Q: The target is UPF0303 protein EAO77_03395: MSDSTTGPGTTAGPDSTSGAHLSVAEIEDQERRLTLSRFSNGDAWKLGSLLVEMGHLREAPVAIDIRRGPQQLFHCALPGSSADNDAWIDRKRRVVERYGVSSYLVGARHRAKGTTFEESSRLDPDVYAAHGGSFPLAVEGVGVIGSVTVSGLPQAEDHAMVVEALERFAAHQDGGSGVAGPPS

The starting nanobody, numbered sequentially along its chain, is: QLQLVESGGGLVQAGGSMRLSCAASGTSDIYIMGWHRQAPGKQRELVARIILGLTRYDDSVKGRFTISRDNTKNTVYLQMNSLKVEDTAVYYCAAVDVSGYRLGSPPPTYWGQGTQVTVSS

Here is the predicted structure of the unmutated complex.
């Protein structure tokens, strides 16, 4: 039990949580269930604004980022977040981009083996972080097209916040929309 | 094209209750609906908002006001209980329509004309 104070900013260390982490199988189930039928620019605004509202309700000091390929479609920094959270977003997002699965799942797979991502991957820890909070945006028939990322809470909570938003969004997605956003 | 029609305002005694309604019409993709109010001499402020079933309230109305939405009618409601003189204001319905959303521009917010709520002591 140690409080990691080596992380910059207000972000709690990823492995200092009490509470049980989800198993690899549980996270894999989330990722399978949360495959979307489409993801337009308007959908990014919907998902991002939902995350903002969740953050306000919880007084969560988070930053939120949504990407489709190299394009940032949404970014918002709530009170209490800082530029350090933006750096964490980038590090978590790069794991999703590299591995095609959530940053939490990559971390969970290493925990299940008794290893750490930082030691096993040989990737620069200043560039990649296998910590919960970044989740693939996957579209049926296409695969992973981007990511949605939250940074500012303990890693299991960052992950859970993203999953809850995607569950609400996916449940609502085709009910009255389907509008694809044009390129700008 | 989006039109918002408020109803339900009026005069009520402190401690009483009132329900506001706002019906949205037009072909649109209304994602966020909510209520704002503007008291005399003050700026318009958020009262309550609903997005995909998630609700948010200003601290001054928590526990007294309830927002709900009927998606089949595109209608939002504000149930106001335990009303106080300080709740006196013009209440505006607001909706965010994302049907024409483009990257680089926020979706427009549409406003109703407002309905007066007056709480007497």
């Amino acid at each position: 039990m140690s409080d990691s104070t080596t992380g910059p900013g207000t972000t709690a260390g990823p492995d200092s949580t009490s509470g049980a982490h989800l198993s690899v199988a549980e996270i894999e189930d989330q990722e399978r269930r949360l495959t979307l039928s489409r993801f337009s620019n308007g959908d990014a605004w919907k998902l991002g604004s939902l995350l903002v509202e969740m953050g306000h309700l919880r007084e969560a000091p988070v930053a939120i980022d949504i990407r489709r390929g190299p394009q940032q479609l949404f970014h918002c920094a709530l009170p209490g977040s800082s530029a350090d959270n933006d750096a964490w977003i980038d590090r978590k997002r790069r794991v999703v981009e590299r591995y095609g699965v959530s940053s939490y799942l990559v971390g969970a797979r290493h925990r299940a083996k008794g290893t750490t991502f930082e030691e096993s991957s040989r990737l620069d820890p200043d560039v990649y972080a296998a910590h919960g909070g970044s989740f693939p945006l996957a579209v049926e028939g296409v695969g992973v097209i981007g990511s949605v990322t939250v940074s500012g809470l303990p890693q299991a909570e960052d992950h859970a916040m993203v999953v809850e938003a995607l569950e609400r969004f996916a449940a609502h997605q085709d009910g009255g929309s389907g509008v694809a956003g044009p390129p700008s | 094209q989006l039109q918002l029609v408020e109803s339900g305002g009026g005069l009520v005694q402190a401690g009483g209750s009132m329900r506001l309604s706002c019906a949205a019409s037009g072909t649109s993709d209304i994602y966020i609906m909510g209520w704002h109010r503007q008291a005399p001499g003050k700026q318009r402020e958020l009262v309550a908002r609903i997005i995909l079933g998630l609700t948010r309230y200003d601290d001054s109305v928590k526990g007294r006001f309830t927002i709900s939405r009927d998606n089949t009618k595109n209608t939002v409601y504000l149930q106001m209980n335990s009303l106080k003189v300080e709740d006196t204001a013009v209440y505006y319905c607001a909706a965010v329509d994302v049907s024409g959303y483009r990257l680089g521009s926020p979706p427009p917010t549409y406003w109703g004309q407002g309905t007066q709520v007056t709480v007497s002591s």

A: Every structure and binding outcome here is a prediction from modelled complexes, not a measurement.

Q: The binder's Arg49, in CDR2, forms a salt bridge with target Glu53. Does binding go down after Arg49→Asp?

A: Yes, predicted binding drops, and the starting design remains the current lead. No reliable pose emerges, but aspartate probably replaces attraction to Glu53 with repulsion.

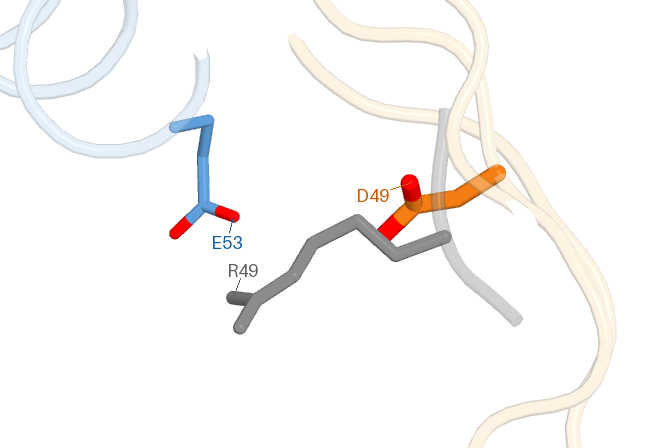
Arg49→Asp beside target Glu53, with the old side chain gray, the new one orange and the target's residues blue. Each close-up shows one of several predicted models, with close polar atoms joined by dashes; a bond that most other predictions lack is treated as absent in the text.

Q: Arg56, also in CDR2, pairs with target Glu53 and rests against His56 and Leu57. How does Arg56→Gln rank against the current lead?

A: Below it in predicted binding. The variant's placement is uncertain, though neutral glutamine presumably cannot make up for the lost charge pair.

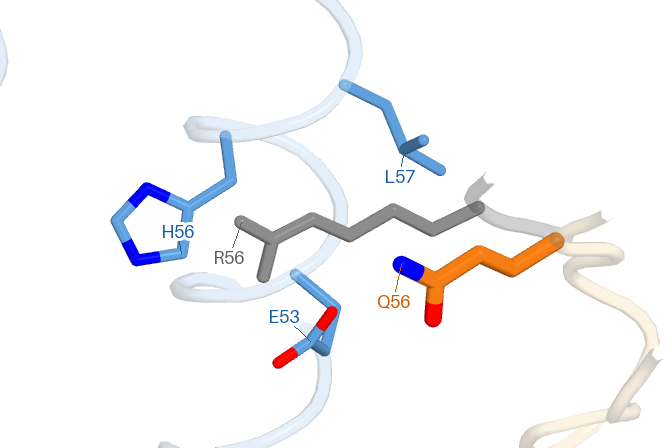
Arg56→Gln with target Glu53, His56 and Leu57.

Q: CDR2's Leu54 nestles among target Leu50, Glu53, Met54, Leu57 and Arg168. Would Leu54→Gly bind more weakly or more strongly?

A: Much more weakly, by prediction, and without a dependable pose. Removing the side chain likely leaves a largely hydrophobic patch on the target's helices uncovered.

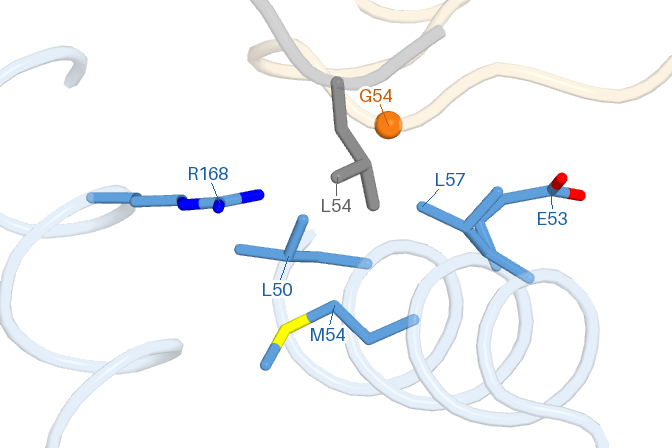
Leu54→Gly with target Leu50, Glu53, Met54, Leu57 and Arg168.

Q: Its neighbour Gly53 only grazes target Arg168. In what direction, if any, would Gly53→Asp move binding?

A: Upward in the prediction, making this variant the current lead. Asp53 forms a salt bridge with Arg168, a plausible source of the gain.

The binder also repositions: its Ser99 meets target Trp45, and its Arg102 and Gly104 make backbone hydrogen bonds with target His75. Binder Tyr31 and Tyr101 leave Trp45, and binder Leu52 loses its backbone bond to Arg168.

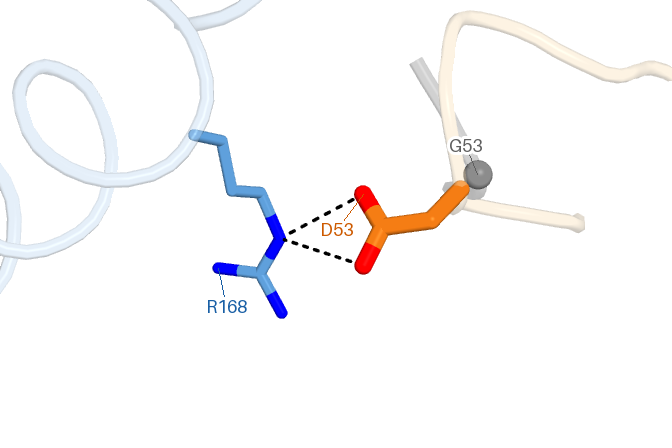
Gly53→Asp beside target Arg168.

Q: What consequence does Gly104→Leu have, given that this CDR3 glycine now bonds to the backbone of target His75?

A: Predicted binding strengthens, so Leu104 joins Asp53 in the current lead. The leucine itself finds no lasting contact. In a shifted pose, binder Ile32 and Val96 reach target Trp45 and binder Arg56 packs against target Glu53, while the Ser99 and Arg102 contacts just gained disappear. The benefit may be indirect, perhaps through the loop's shape.

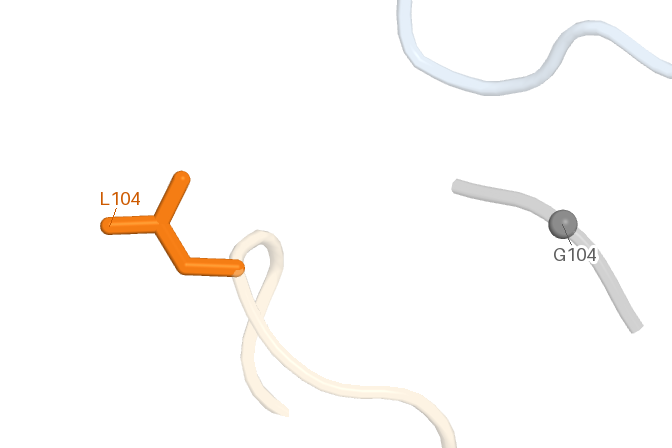
Gly104→Leu, with the old binder overlaid on the new pose.

Q: In CDR2, Leu52 touches target Leu50, Arg168 and His172, while Leu54 touches target Leu50, Leu57 and Arg168. CDR3's Pro107 lies against target Trp45. With Leu52→Ser + Leu54→Ser + Pro107→Arg, does the binder hold on any differently?

A: Yes, its predicted hold is far weaker, and no convincing pose is found. Small, polar serines probably give up the leucines' hydrophobic packing, though no single mutation can be blamed.

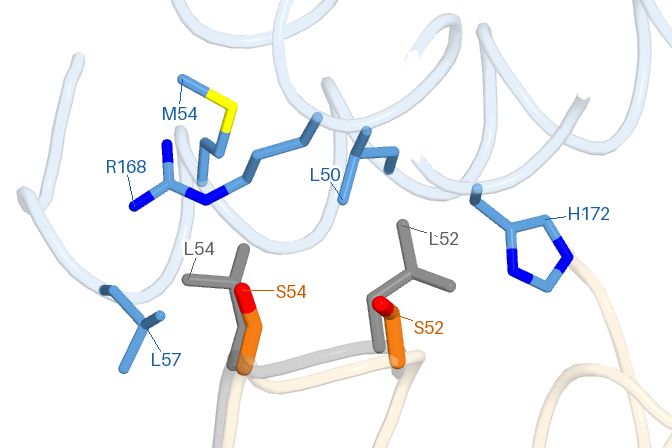
Leu54→Ser and Leu52→Ser overlaid on the earlier pose, with target Leu50, Met54, Leu57, Arg168 and His172.

Q: Binder Arg49 both packs and pairs with target Glu53. Does binding fall with Arg49→Lys?

A: Yes, it is predicted to fall. Lysine keeps both interactions, but binder Arg56 loses its packing against Glu53, and binder Leu103 leaves target Leu73. Keeping the charge apparently does not guarantee the fit elsewhere.

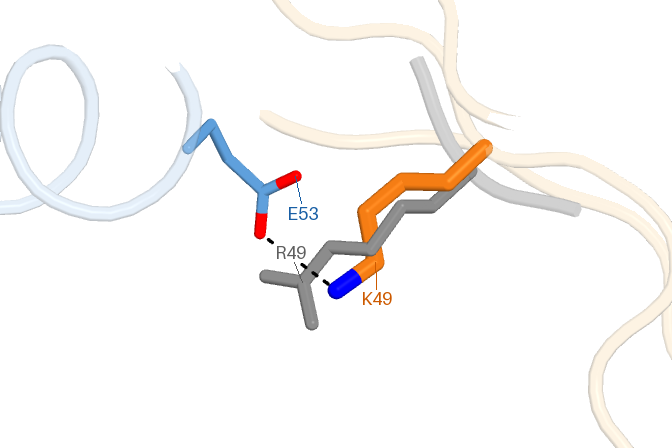
Arg49→Lys beside target Glu53.

Q: CDR2's Ile51 sits against target Ser49, Leu50 and Glu53. Where does Ile51→His rank?

A: Far below the current lead in modelled binding. Histidine keeps those neighbours and adds a hydrogen bond to Ser49, but the pose moves. Binder Arg49, Arg56 and Tyr101 lose packing against target Glu53, His56 and Asn41, respectively. A polar ring probably fits this stretch of helix less well than an aliphatic side chain.

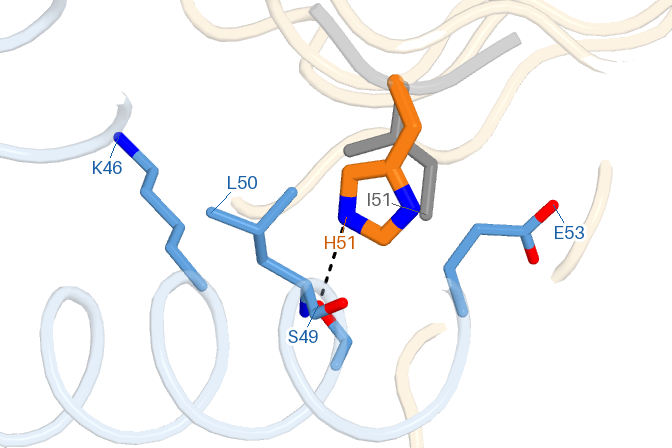
Ile51→His with target Lys46, Ser49, Leu50 and Glu53.

Q: Binder Leu54 covers the patch around target Leu50, binder Arg56 pairs with target Glu53, and CDR3's Leu103 touches Gln71 and Leu73 on a target strand. Would Leu54→Thr + Arg56→Lys + Leu103→Lys be weaker or stronger?

A: Far weaker binding is expected. With no trustworthy pose, reduced hydrophobic coverage is only a plausible explanation, and the mutations' effects cannot be separated.

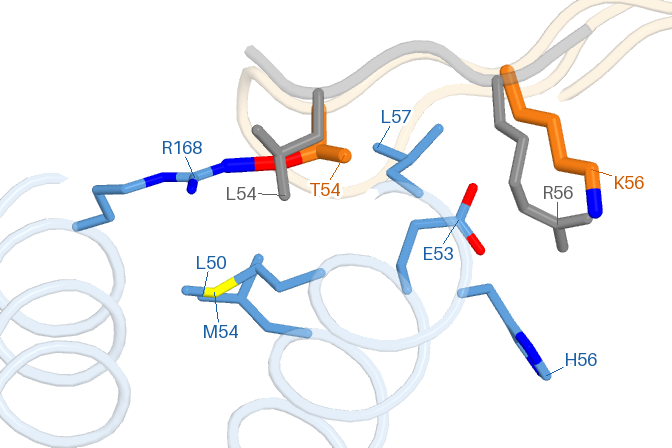
Leu54→Thr and Arg56→Lys with target Leu50, Glu53, Met54, His56, Leu57 and Arg168.

Q: Take the same two leucines, plus CDR3's Val96, which contacts target Trp45. Which way would Leu54→Ile + Val96→Ile + Leu103→Ile move binding?

A: Downward, as computed. Ile96 still meets Trp45, but Ile54 retains only target Arg168, and Ile103 merely brushes the target. Binder Arg49 also loses packing against target Glu53. Shape seems to matter even among hydrophobic residues, although the responsible mutation is unclear.

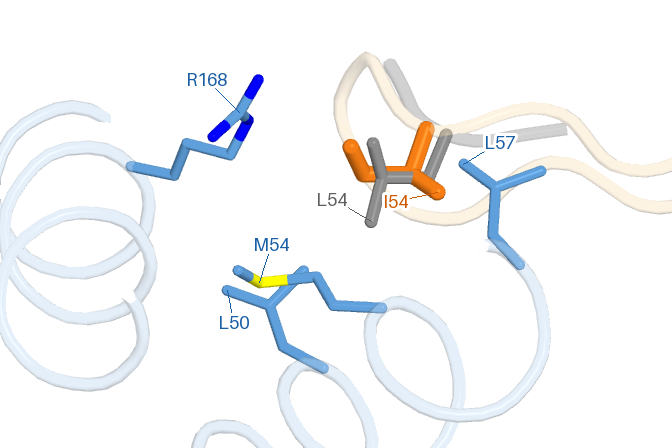
Leu54→Ile with target Leu50, Met54, Leu57 and Arg168.

Q: CDR1's Ile32 also leans on target Trp45. What does Ile32→Leu do to binding?

A: Predicted binding becomes much weaker. Leucine loses Trp45 and only skims target Glu53, against which binder Arg56 stops packing. Isoleucine's branch near the backbone may be what fits beside the tryptophan ring.

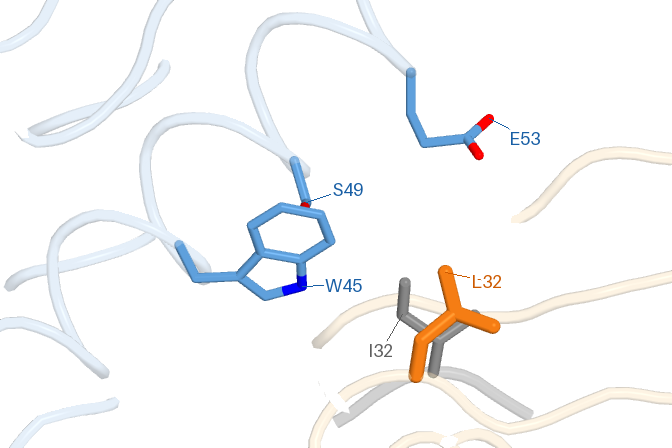
Ile32→Leu with target Trp45, Ser49 and Glu53.

Q: Binder Leu52 and Leu54 share target Leu50 and Arg168, and binder Pro107 meets target Trp45. Does Leu52→Phe + Leu54→Tyr + Pro107→Glu change the hold?

A: Yes, the modelled hold loosens greatly. Both rings make broad contact, Phe52 newly reaching target Lys46 and Phe169, and Tyr54 reaching target Glu53 and Met54. Glu107 has no stable partner, however, and in the altered pose binder Ile32 and Val96 leave Trp45 while binder Arg56 leaves target Leu57. The losses around Trp45 may outweigh the added packing.

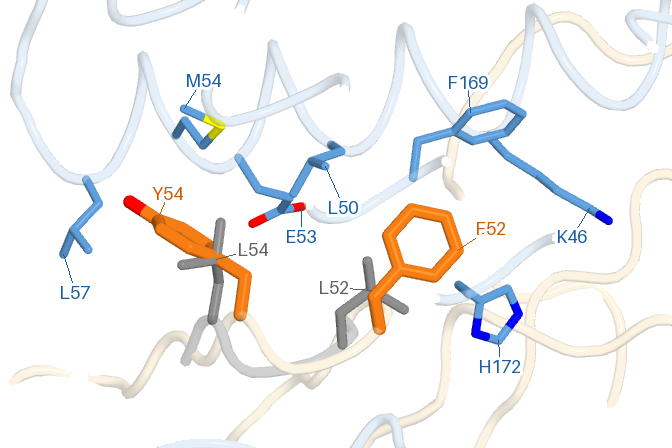
Leu54→Tyr and Leu52→Phe with target Lys46, Leu50, Glu53, Met54, Leu57, Phe169 and His172.

Q: Binder Leu103 rests on target Gln71 and Leu73. Does binding drop after Leu103→Gly?

A: No, it stays about level in the prediction, and the current lead is kept. Glycine only grazes target Asn41, which binder Tyr101 no longer packs against. The leucine's strand contacts seem to contribute little.

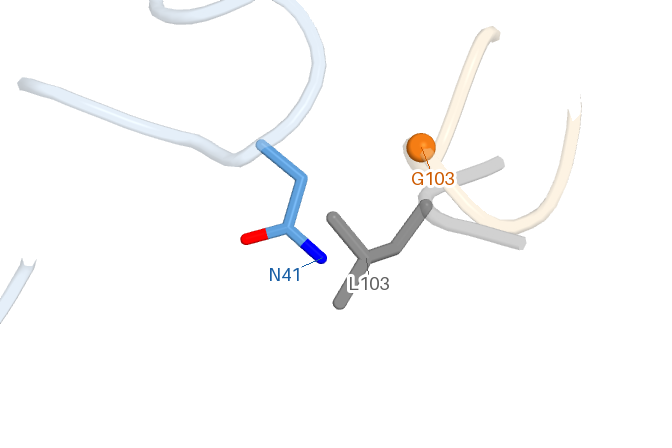
Leu103→Gly near target Asn41, with the old binder overlaid on the new pose.

Q: Binder Arg49 pairs with target Glu53, binder Ile51 touches target Ser49, Leu50 and Glu53, and binder Leu104 has no persistent contact. How does Arg49→Lys + Ile51→Leu + Leu104→Gly rank?

A: Above the current lead in predicted binding, so it takes over. Lys49 and Leu51 keep their predecessors' contacts, the restored Gly104 has no steady partner, and binder Leu54 gains target Met54. Since Arg49→Lys alone is unfavorable, the other mutations or their combination probably supply the benefit, but the contacts do not settle how.

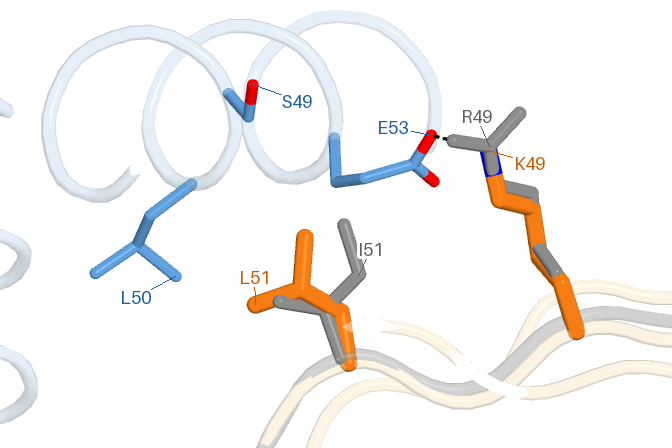
Ile51→Leu and Arg49→Lys with target Ser49, Leu50 and Glu53.

Q: CDR1's Tyr31 lies against target Trp45, Lys46 and His172 and hydrogen-bonds to the Lys46 backbone. Would Tyr31→Thr weaken binding or strengthen it?

A: It is predicted to weaken it sharply. Threonine scarcely reaches Lys46, the pose shifts, and binder Lys49 and Tyr101 lose packing against target Glu53 and Gly42, respectively. Threonine is probably too short to replace either the ring or its hydroxyl.

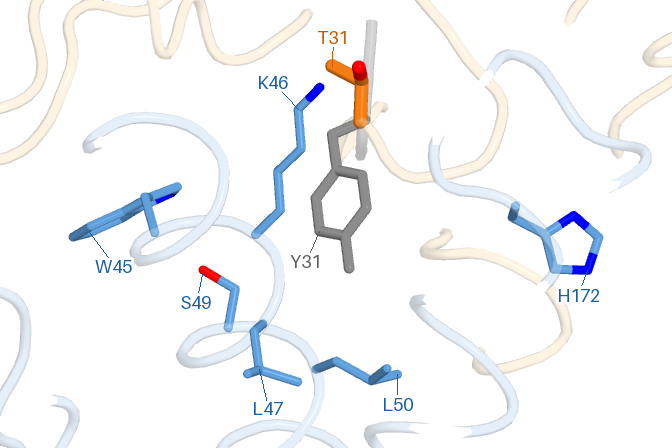
Tyr31→Thr with target Trp45, Lys46, Leu47, Ser49, Leu50 and His172.

Q: Binder Leu54 now contacts target Leu50, Glu53, Met54 and Leu57. In which direction, if any, does Leu54→Ala take binding?

A: Steeply downward in the prediction, with no well-defined pose. Like glycine, alanine is likely too small to cover this patch.

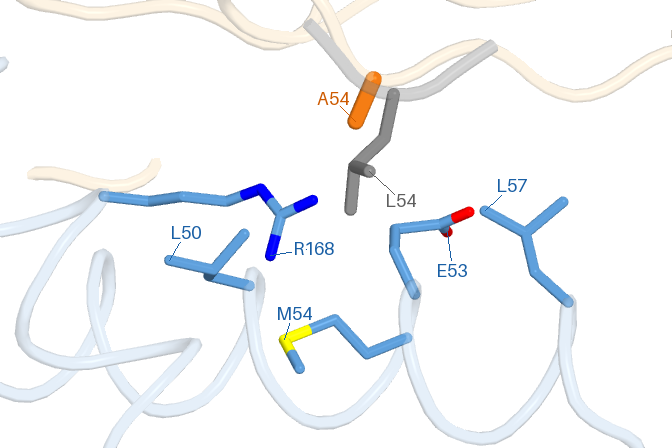
Leu54→Ala overlaid on the earlier pose, with target Leu50, Glu53, Met54, Leu57 and Arg168.

Q: Which design comes out best overall?

A: The one carrying Arg49→Lys + Ile51→Leu + Gly53→Asp, with a confidently modelled interface and far better predicted binding than the start: QLQLVESGGGLVQAGGSMRLSCAASGTSDIYIMGWHRQAPGKQRELVAKILLDLTRYDDSVKGRFTISRDNTKNTVYLQMNSLKVEDTAVYYCAAVDVSGYRLGSPPPTYWGQGTQVTVSS

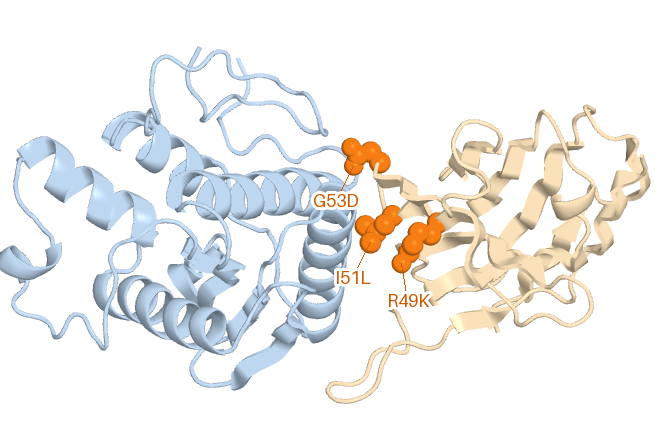
The final complex, with the target pale blue, the binder pale orange and side chains that differ from the start as orange spheres.

Q: What does this target want from a binder?

A: The predictions favor aliphatic packing along the target helix bearing Leu50, Met54 and Leu57, supplied by binder leucines 51, 52 and especially 54. Complementary charges surround it: binder Lys49 or Arg49, depending on context, and Arg56 face target Glu53, binder Asp53 faces target Arg168, and the untested binder Asp29 faces target Lys46.

Around target Trp45, they favor the binder's aromatic Tyr31 and branched Ile32, accompanied by Val96, Val98, Tyr101 and Pro107. Direct side-chain contact from binder positions 103 and 104 appears dispensable.

In the binder, they disfavor an acid at 49, losing the charge at 56, shrinking 31 or 54, histidine at 51 and leucine at 32. Added contacts are not expected to help when they come at the expense of packing around Trp45.